Interviewer: The target is a polymerase nucleotidyl transferase domain-containing protein from unclassified Anaerolineae: MAQSVAQISRLHGLDKKARLSRAVRASLSNFQNRALAMYPDAISRIILYGSYARGDATPESDLDVMVVIRREKQPTKTYIGGPGDIRWKKLVNAAVDSMVDDGPFVSVMVVGEEMYQSELPVTEAARDEGMVLWTAQPT

The starting minibinder is: MEELEKLKEKAKKEFGIDLEAIIESDKNFDIYEAKQIKEKNGKEIVSLSLVIIKGKKPKVFLSATIPLL

Designer: All structures and binding effects here come from computation, not measurement.

Interviewer: Binder Thr65 lies against target Phe105 and Ser107 and hydrogen-bonds to Asp62 and Val106. Evaluate T65M: better binder, worse binder, or equivalent?

Designer: A worse binder, by prediction. The complex has no reliable pose, but methionine lacks the hydroxyl that probably bonds to the target's Val106 backbone.

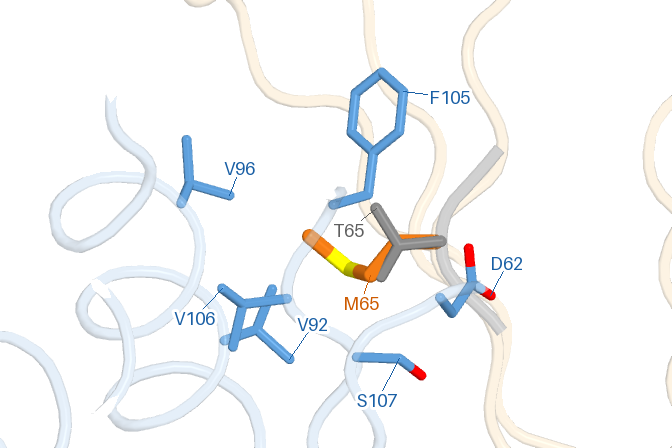
T65M, with the old side chain gray, the new one orange, and target residues including Asp62, Phe105, Val106 and Ser107 blue. These views use one predicted model apiece and draw its polar contacts as dashes; the text goes by what most predictions agree on, which may be fewer bonds.

Interviewer: Binder Lys10 forms salt bridges with target Asp62 and Asp64. Could K10Q give a tighter hold?

Designer: No, the predicted hold is far looser, and the binder's placement becomes uncertain. A neutral amide presumably cannot replace a positive charge beside two carboxylates.

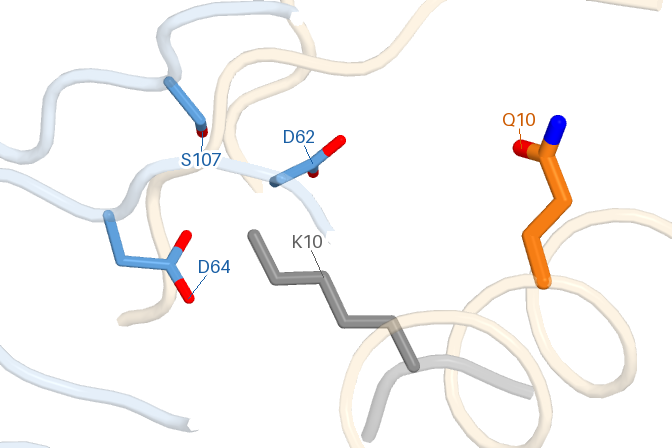
K10Q laid onto the earlier design's pose, beside target Asp62, Asp64 and Ser107.

Interviewer: Binder Ile66 has no consistent target contact. Say whether I66K raises binding.

Designer: It doesn't; it sharply lowers predicted binding, leaving no dependable pose. The contacts don't explain this, though isoleucine may help maintain the binder's third strand.

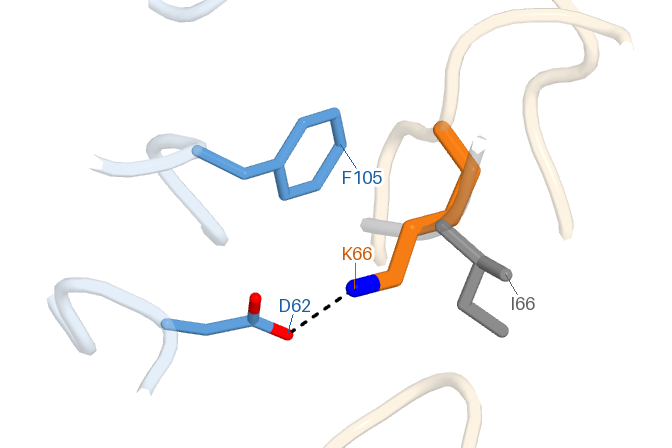
I66K with target Asp62 and Phe105.

Interviewer: On the binder's first strand, Tyr32 rests on target Pro83, and Ala34 on target Pro83 and Trp88. Does the design with Y32K and A34G bind less well than the incumbent, still our starting sequence?

Designer: No, it is predicted to bind better and becomes the incumbent. Lys32 still meets target Pro83, while Gly34 only grazes Pro83 and Trp88. Binder Lys38 gains a salt bridge with target Asp97, and binder Lys40 bonds to that residue's backbone. The strand may settle more favorably, but neither substitution can be credited alone.

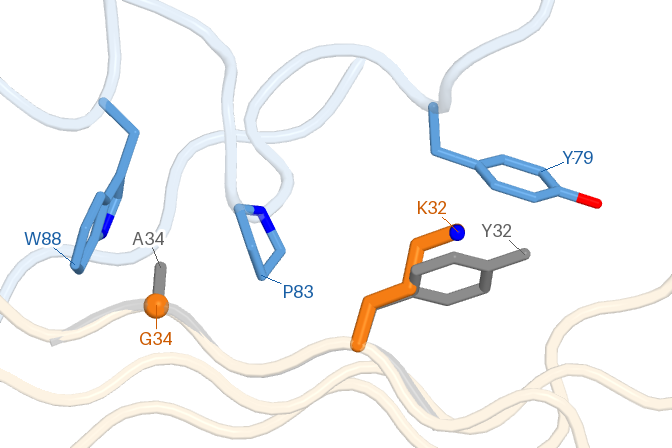
Y32K and A34G with target Tyr79, Pro83 and Trp88.

Interviewer: Binder Val51 contacts target Pro83, and binder Leu62 brushes target Met109 and Val122. Could you tell me whether V51K with L62A gives the target a stronger partner?

Designer: No, a much weaker one is predicted, with no trustworthy pose. Putting charge against a nonpolar ring could hurt, as could losing leucine's bulk.

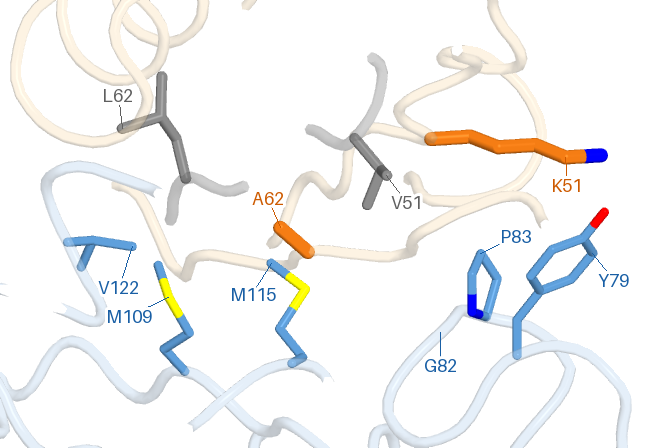
V51K and L62A with target residues including Pro83, Met109 and Val122.

Interviewer: Binder Lys40 lies along target Val96 and Met99 and hydrogen-bonds to the backbones of Asp97 and Met99. K40I would impair recognition of the target. True?

Designer: True, predicted recognition is impaired. Ile40 keeps only the packing against target Met99. Lysine probably suits this spot because its long hydrocarbon stem ends in a hydrogen-bond donor.

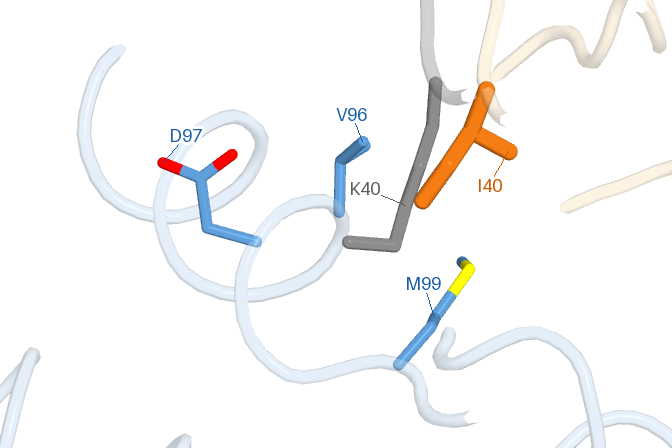
K40I with target Val96, Asp97 and Met99.

Interviewer: Take the same lysine, with the same contacts. Is K40L better, worse, or equivalent?

Designer: Worse in the predictions. Leu40 also touches only target Met99. Two differently branched nonpolar residues give up the same backbone bonds, suggesting that reach and a polar tip matter.

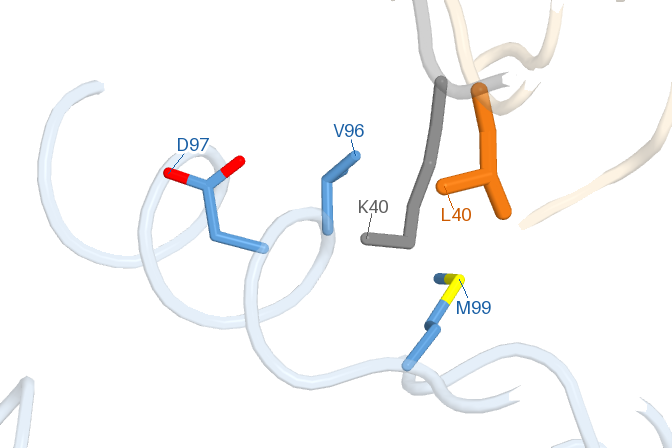
K40L with target Val96, Asp97 and Met99.

Interviewer: Return to binder Lys10, paired with target Asp62 and Asp64. Could K10H tighten the hold?

Designer: No, the modelled hold loosens. His10 scarcely reaches either aspartate. Histidine is shorter and mostly uncharged at neutral pH, so, like glutamine, it points to a need for a long, positive side chain.

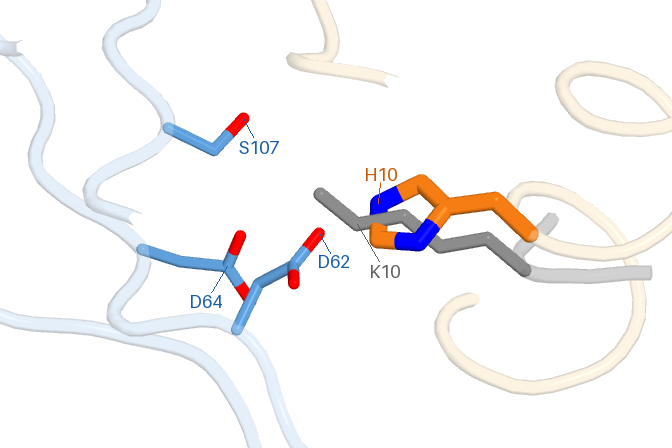
K10H with target Asp62, Asp64 and Ser107.

Interviewer: Binder Pro58 contacts target Tyr79, Met115 and Leu120. Binder Thr65 meets target Asp62 and Phe105 through Ser107, and binder Ile66 now skims Phe105. Say whether combining P58T, T65V and I66V raises binding.

Designer: It doesn't; computed binding falls steeply, and no clear pose emerges. Valine keeps threonine's shape without its hydroxyl, a loss shared with T65M, but any of the three substitutions could contribute.

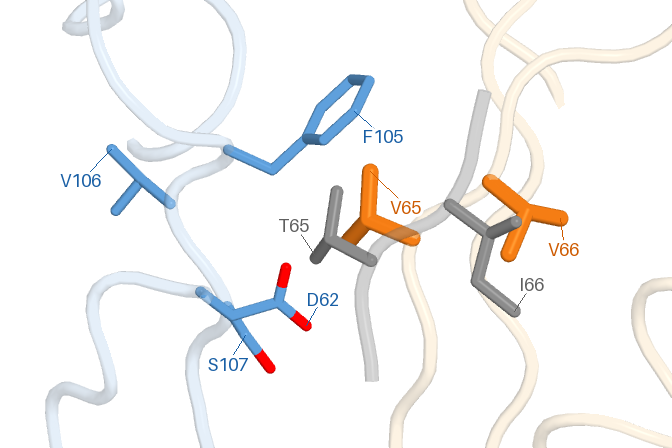
T65V and I66V with target Asp62, Phe105, Val106 and Ser107.

Interviewer: Binder Ser63 hydrogen-bonds to target Ser107. Does the S63T design bind less well than the incumbent?

Designer: No, it is expected to bind better, and S63T is carried forward. Thr63 keeps the bond and adds packing against target Val108 and Met109. Its extra methyl group probably fills space along that target strand, and threonine also favors strand geometry.

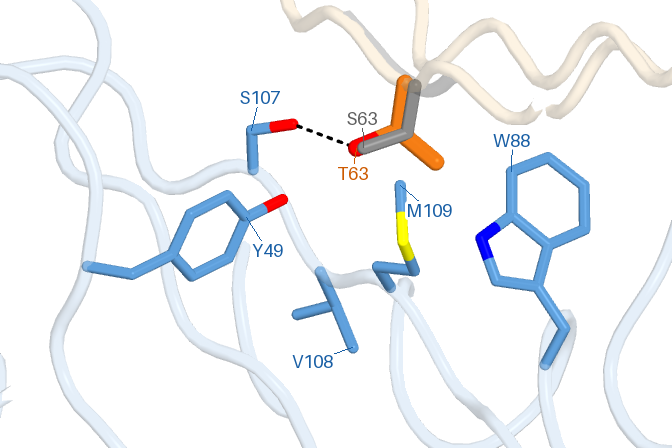
S63T with target residues including Ser107, Val108 and Met109.

Interviewer: Binder Ser47 sits against target Val92. Does S47T give the target a stronger partner?

Designer: No, a far weaker one in the predictions. Thr47 still touches Val92, so the local contact doesn't explain it. Elsewhere, binder Thr65 gains a bond to target Ser107 but loses its backbone bond to Asp62, while binder Thr63 loses its Ser107 bond and binder Val51 leaves target Pro83. The sheet may shift in this sequence context.

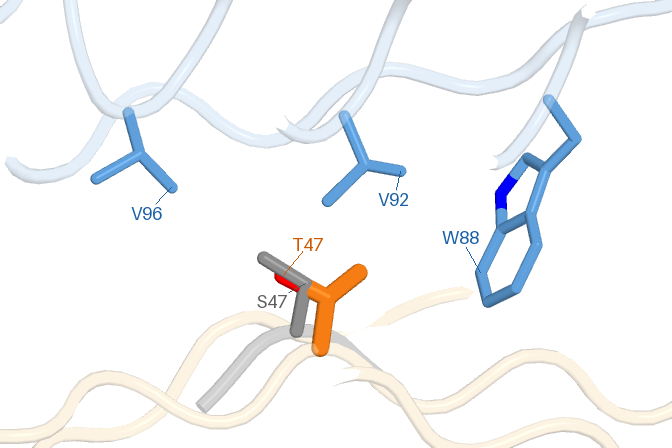
S47T with target Trp88, Val92 and Val96.

Interviewer: Binder Ile53 leans on target Tyr79. I53K would impair recognition. True?

Designer: True, and the predicted loss is large. Lys53 still contacts Tyr79, while binder Lys40 loses its bond to the target's Met99 backbone. A branched nonpolar residue may suit the aromatic neighbor and the binder's own strand better, though the contacts leave the cause unclear.

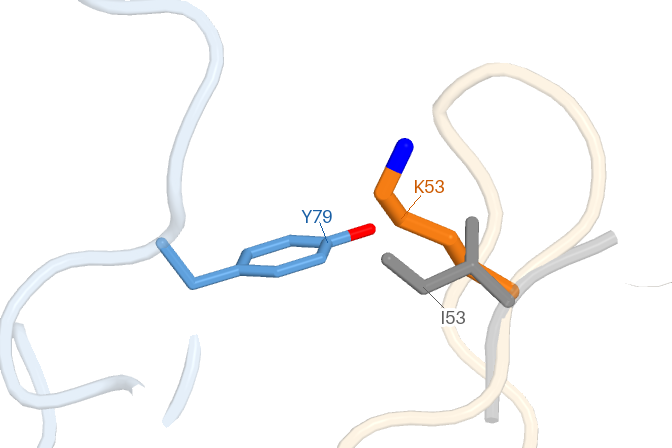
I53K with target Tyr79.

Interviewer: Binder Phe61 nestles among target Gly82, Met109, Val111 and Met115. Evaluate F61T: better, worse, or equivalent?

Designer: A far worse binder, as computed, with no reliable placement. Threonine is probably too small to cover this largely nonpolar patch.

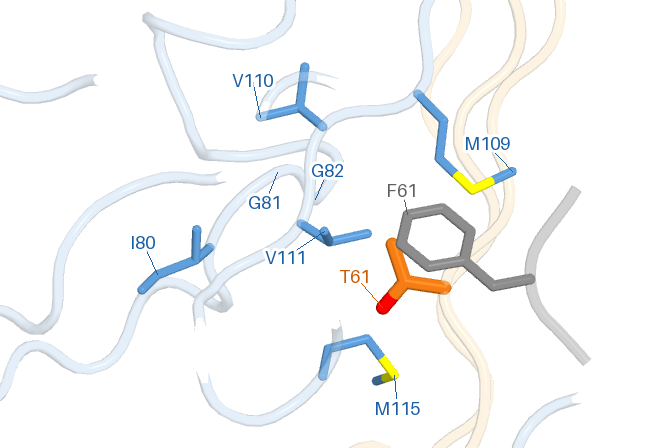
F61T with target residues including Gly82, Met109, Val111 and Met115.

Interviewer: Binder Phe61 occupies that patch, while binder Leu48 and Val60 lightly touch target Trp88 and Leu120, respectively. Could L48Y, V60F and F61S together give a tighter hold?

Designer: No, a much looser hold is predicted. Tyr48 makes no lasting contact, Phe60 only grazes target Met115 and Leu120, and Ser61 retains just Met115. Losing the ring at position 61 is a plausible cause, given F61T, though this design doesn't isolate it.

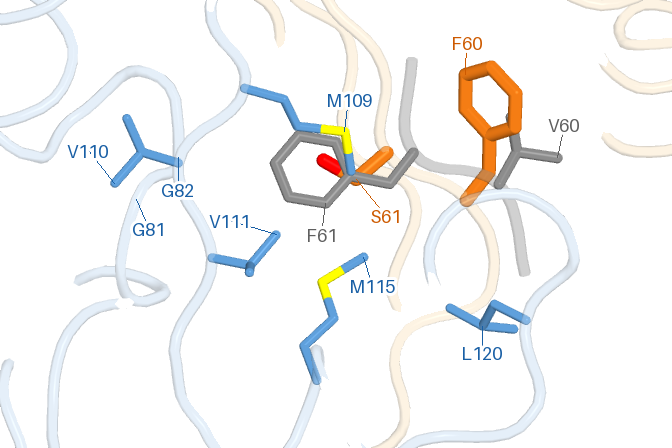
V60F and F61S with target residues including Met109, Val111, Met115 and Leu120.

Interviewer: Again binder Phe61 starts against target Gly82, Met109, Val111 and Met115. Say whether F61Y raises binding.

Designer: It does in the predictions, giving a new incumbent. Tyr61 preserves that packing and adds hydrogen bonds to the backbones of target Gly82 and Val110. The ring apparently covers the nonpolar surface while the hydroxyl reaches polar groups beside it.

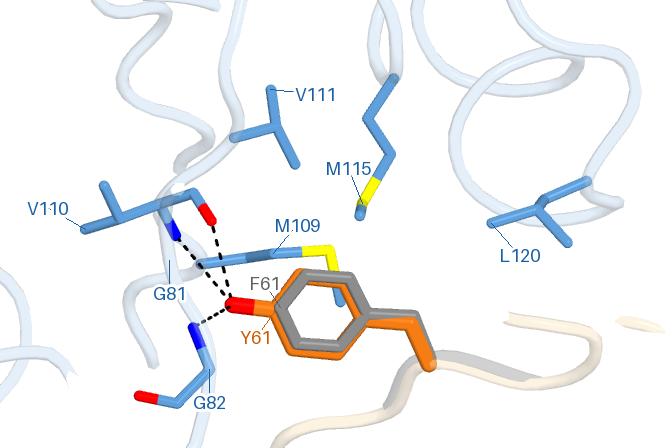
F61Y with target residues including Gly82, Met109, Val110, Val111 and Met115.

Interviewer: Binder Phe15 contacts target Tyr49, Val122 and Ala125, and binder Ser47 contacts target Val92. Does the design with F15Y and S47T bind less well than the incumbent?

Designer: Yes, far less well, by prediction. Thr47 stays on Val92, but Tyr15 has no stable target contact, and binder Ile17 leaves target Pro121. The added hydroxyl may fit poorly there, although S47T was already costly alone.

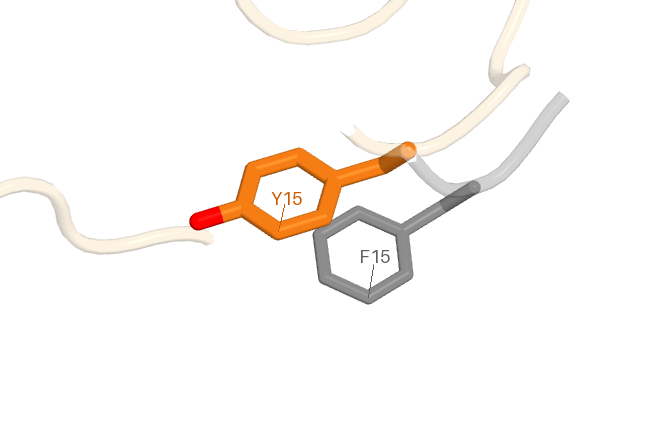
F15Y, with the old binder laid onto the new pose and no target residue close enough to draw.

Interviewer: Binder Gln36 touches target Trp88 and Val92 and hydrogen-bonds to Asn93; binder Phe15 and Ser47 start as before. Do F15Y, Q36N and S47T together make a stronger partner?

Designer: No, a much weaker one is expected. Asn36 keeps glutamine's contacts and adds target Lys89, Thr47 remains on target Val92, and Tyr15 moves to target Pro121. The salt bridges from binder Lys10 disappear, as does one between binder Glu14 and target Arg54. That suggests a displaced helix, without singling out a substitution.

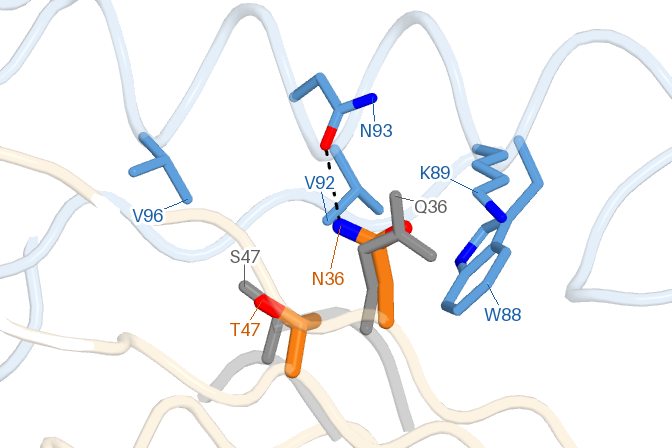
Q36N and S47T with target Trp88, Lys89, Val92, Asn93 and Val96.

Interviewer: Binder Ser47, Val51 and Pro67 rest on target Val92, Pro83 and Phe105, respectively. Combining S47T, V51L and P67E would impair recognition. True?

Designer: Not true; predicted recognition improves, and all three are kept. Each new residue retains its predecessor's partner. Binder Lys6 gains a salt bridge with target Asp62, and binder Phe15 trades target Tyr49 for Pro121, while binder Ile17 and Lys32 lose contacts. Since every earlier design with S47T fared much worse, V51L or P67E may accommodate or outweigh it, but the contacts don't show how.

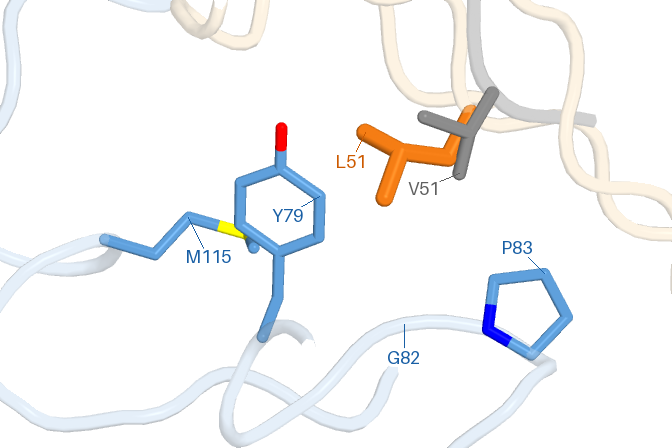
V51L with target Tyr79, Gly82, Pro83 and Met115.

Interviewer: Which design is best overall?

Designer: That last one, predicted to bind far better than the start, with a confidently modelled interface. It carries Y32K, A34G, S47T, V51L, F61Y, S63T and P67E: MEELEKLKEKAKKEFGIDLEAIIESDKNFDIKEGKQIKEKNGKEIVTLSLLIIKGKKPKVYLTATIELL

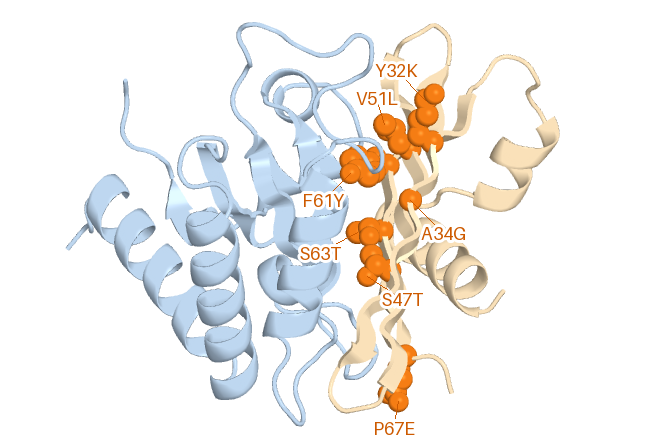
The final complex, with the target pale blue, the binder pale orange, and side chains that differ from the start as orange spheres.

Interviewer: What does this target want from a binder?

Designer: The predictions favor an aromatic ring at binder position 61 against target Met109, Val111 and Met115, preferably tyrosine, which also bonds to the Val110 backbone. They favor lysine at binder position 10 for target Asp62 and Asp64, and at position 40 for the target backbone at Asp97 and Met99. Threonine suits binder positions 63 and 65: in the final model, the first covers target Met109 and the second hydrogen-bonds to target Asp62 and Ser107.

Around these, binder Lys6 and Lys38 pair with target aspartates, binder Gln36 bonds to target Asn93, and nonpolar binder Phe15 and Leu51 meet the target's Pro121–Val122 patch and Pro83, respectively.

The predictions disfavor small residues at binder position 61, glutamine or histidine at 10, branched hydrocarbons at 40, methionine at 65, and lysine at 53 or 66. Tyrosine at 15 and lysine at 51 are suspect, though seen only in combinations. Threonine at 47 is unfavorable alone yet present in the best design, so a substitution needs judging alongside those that accompany it.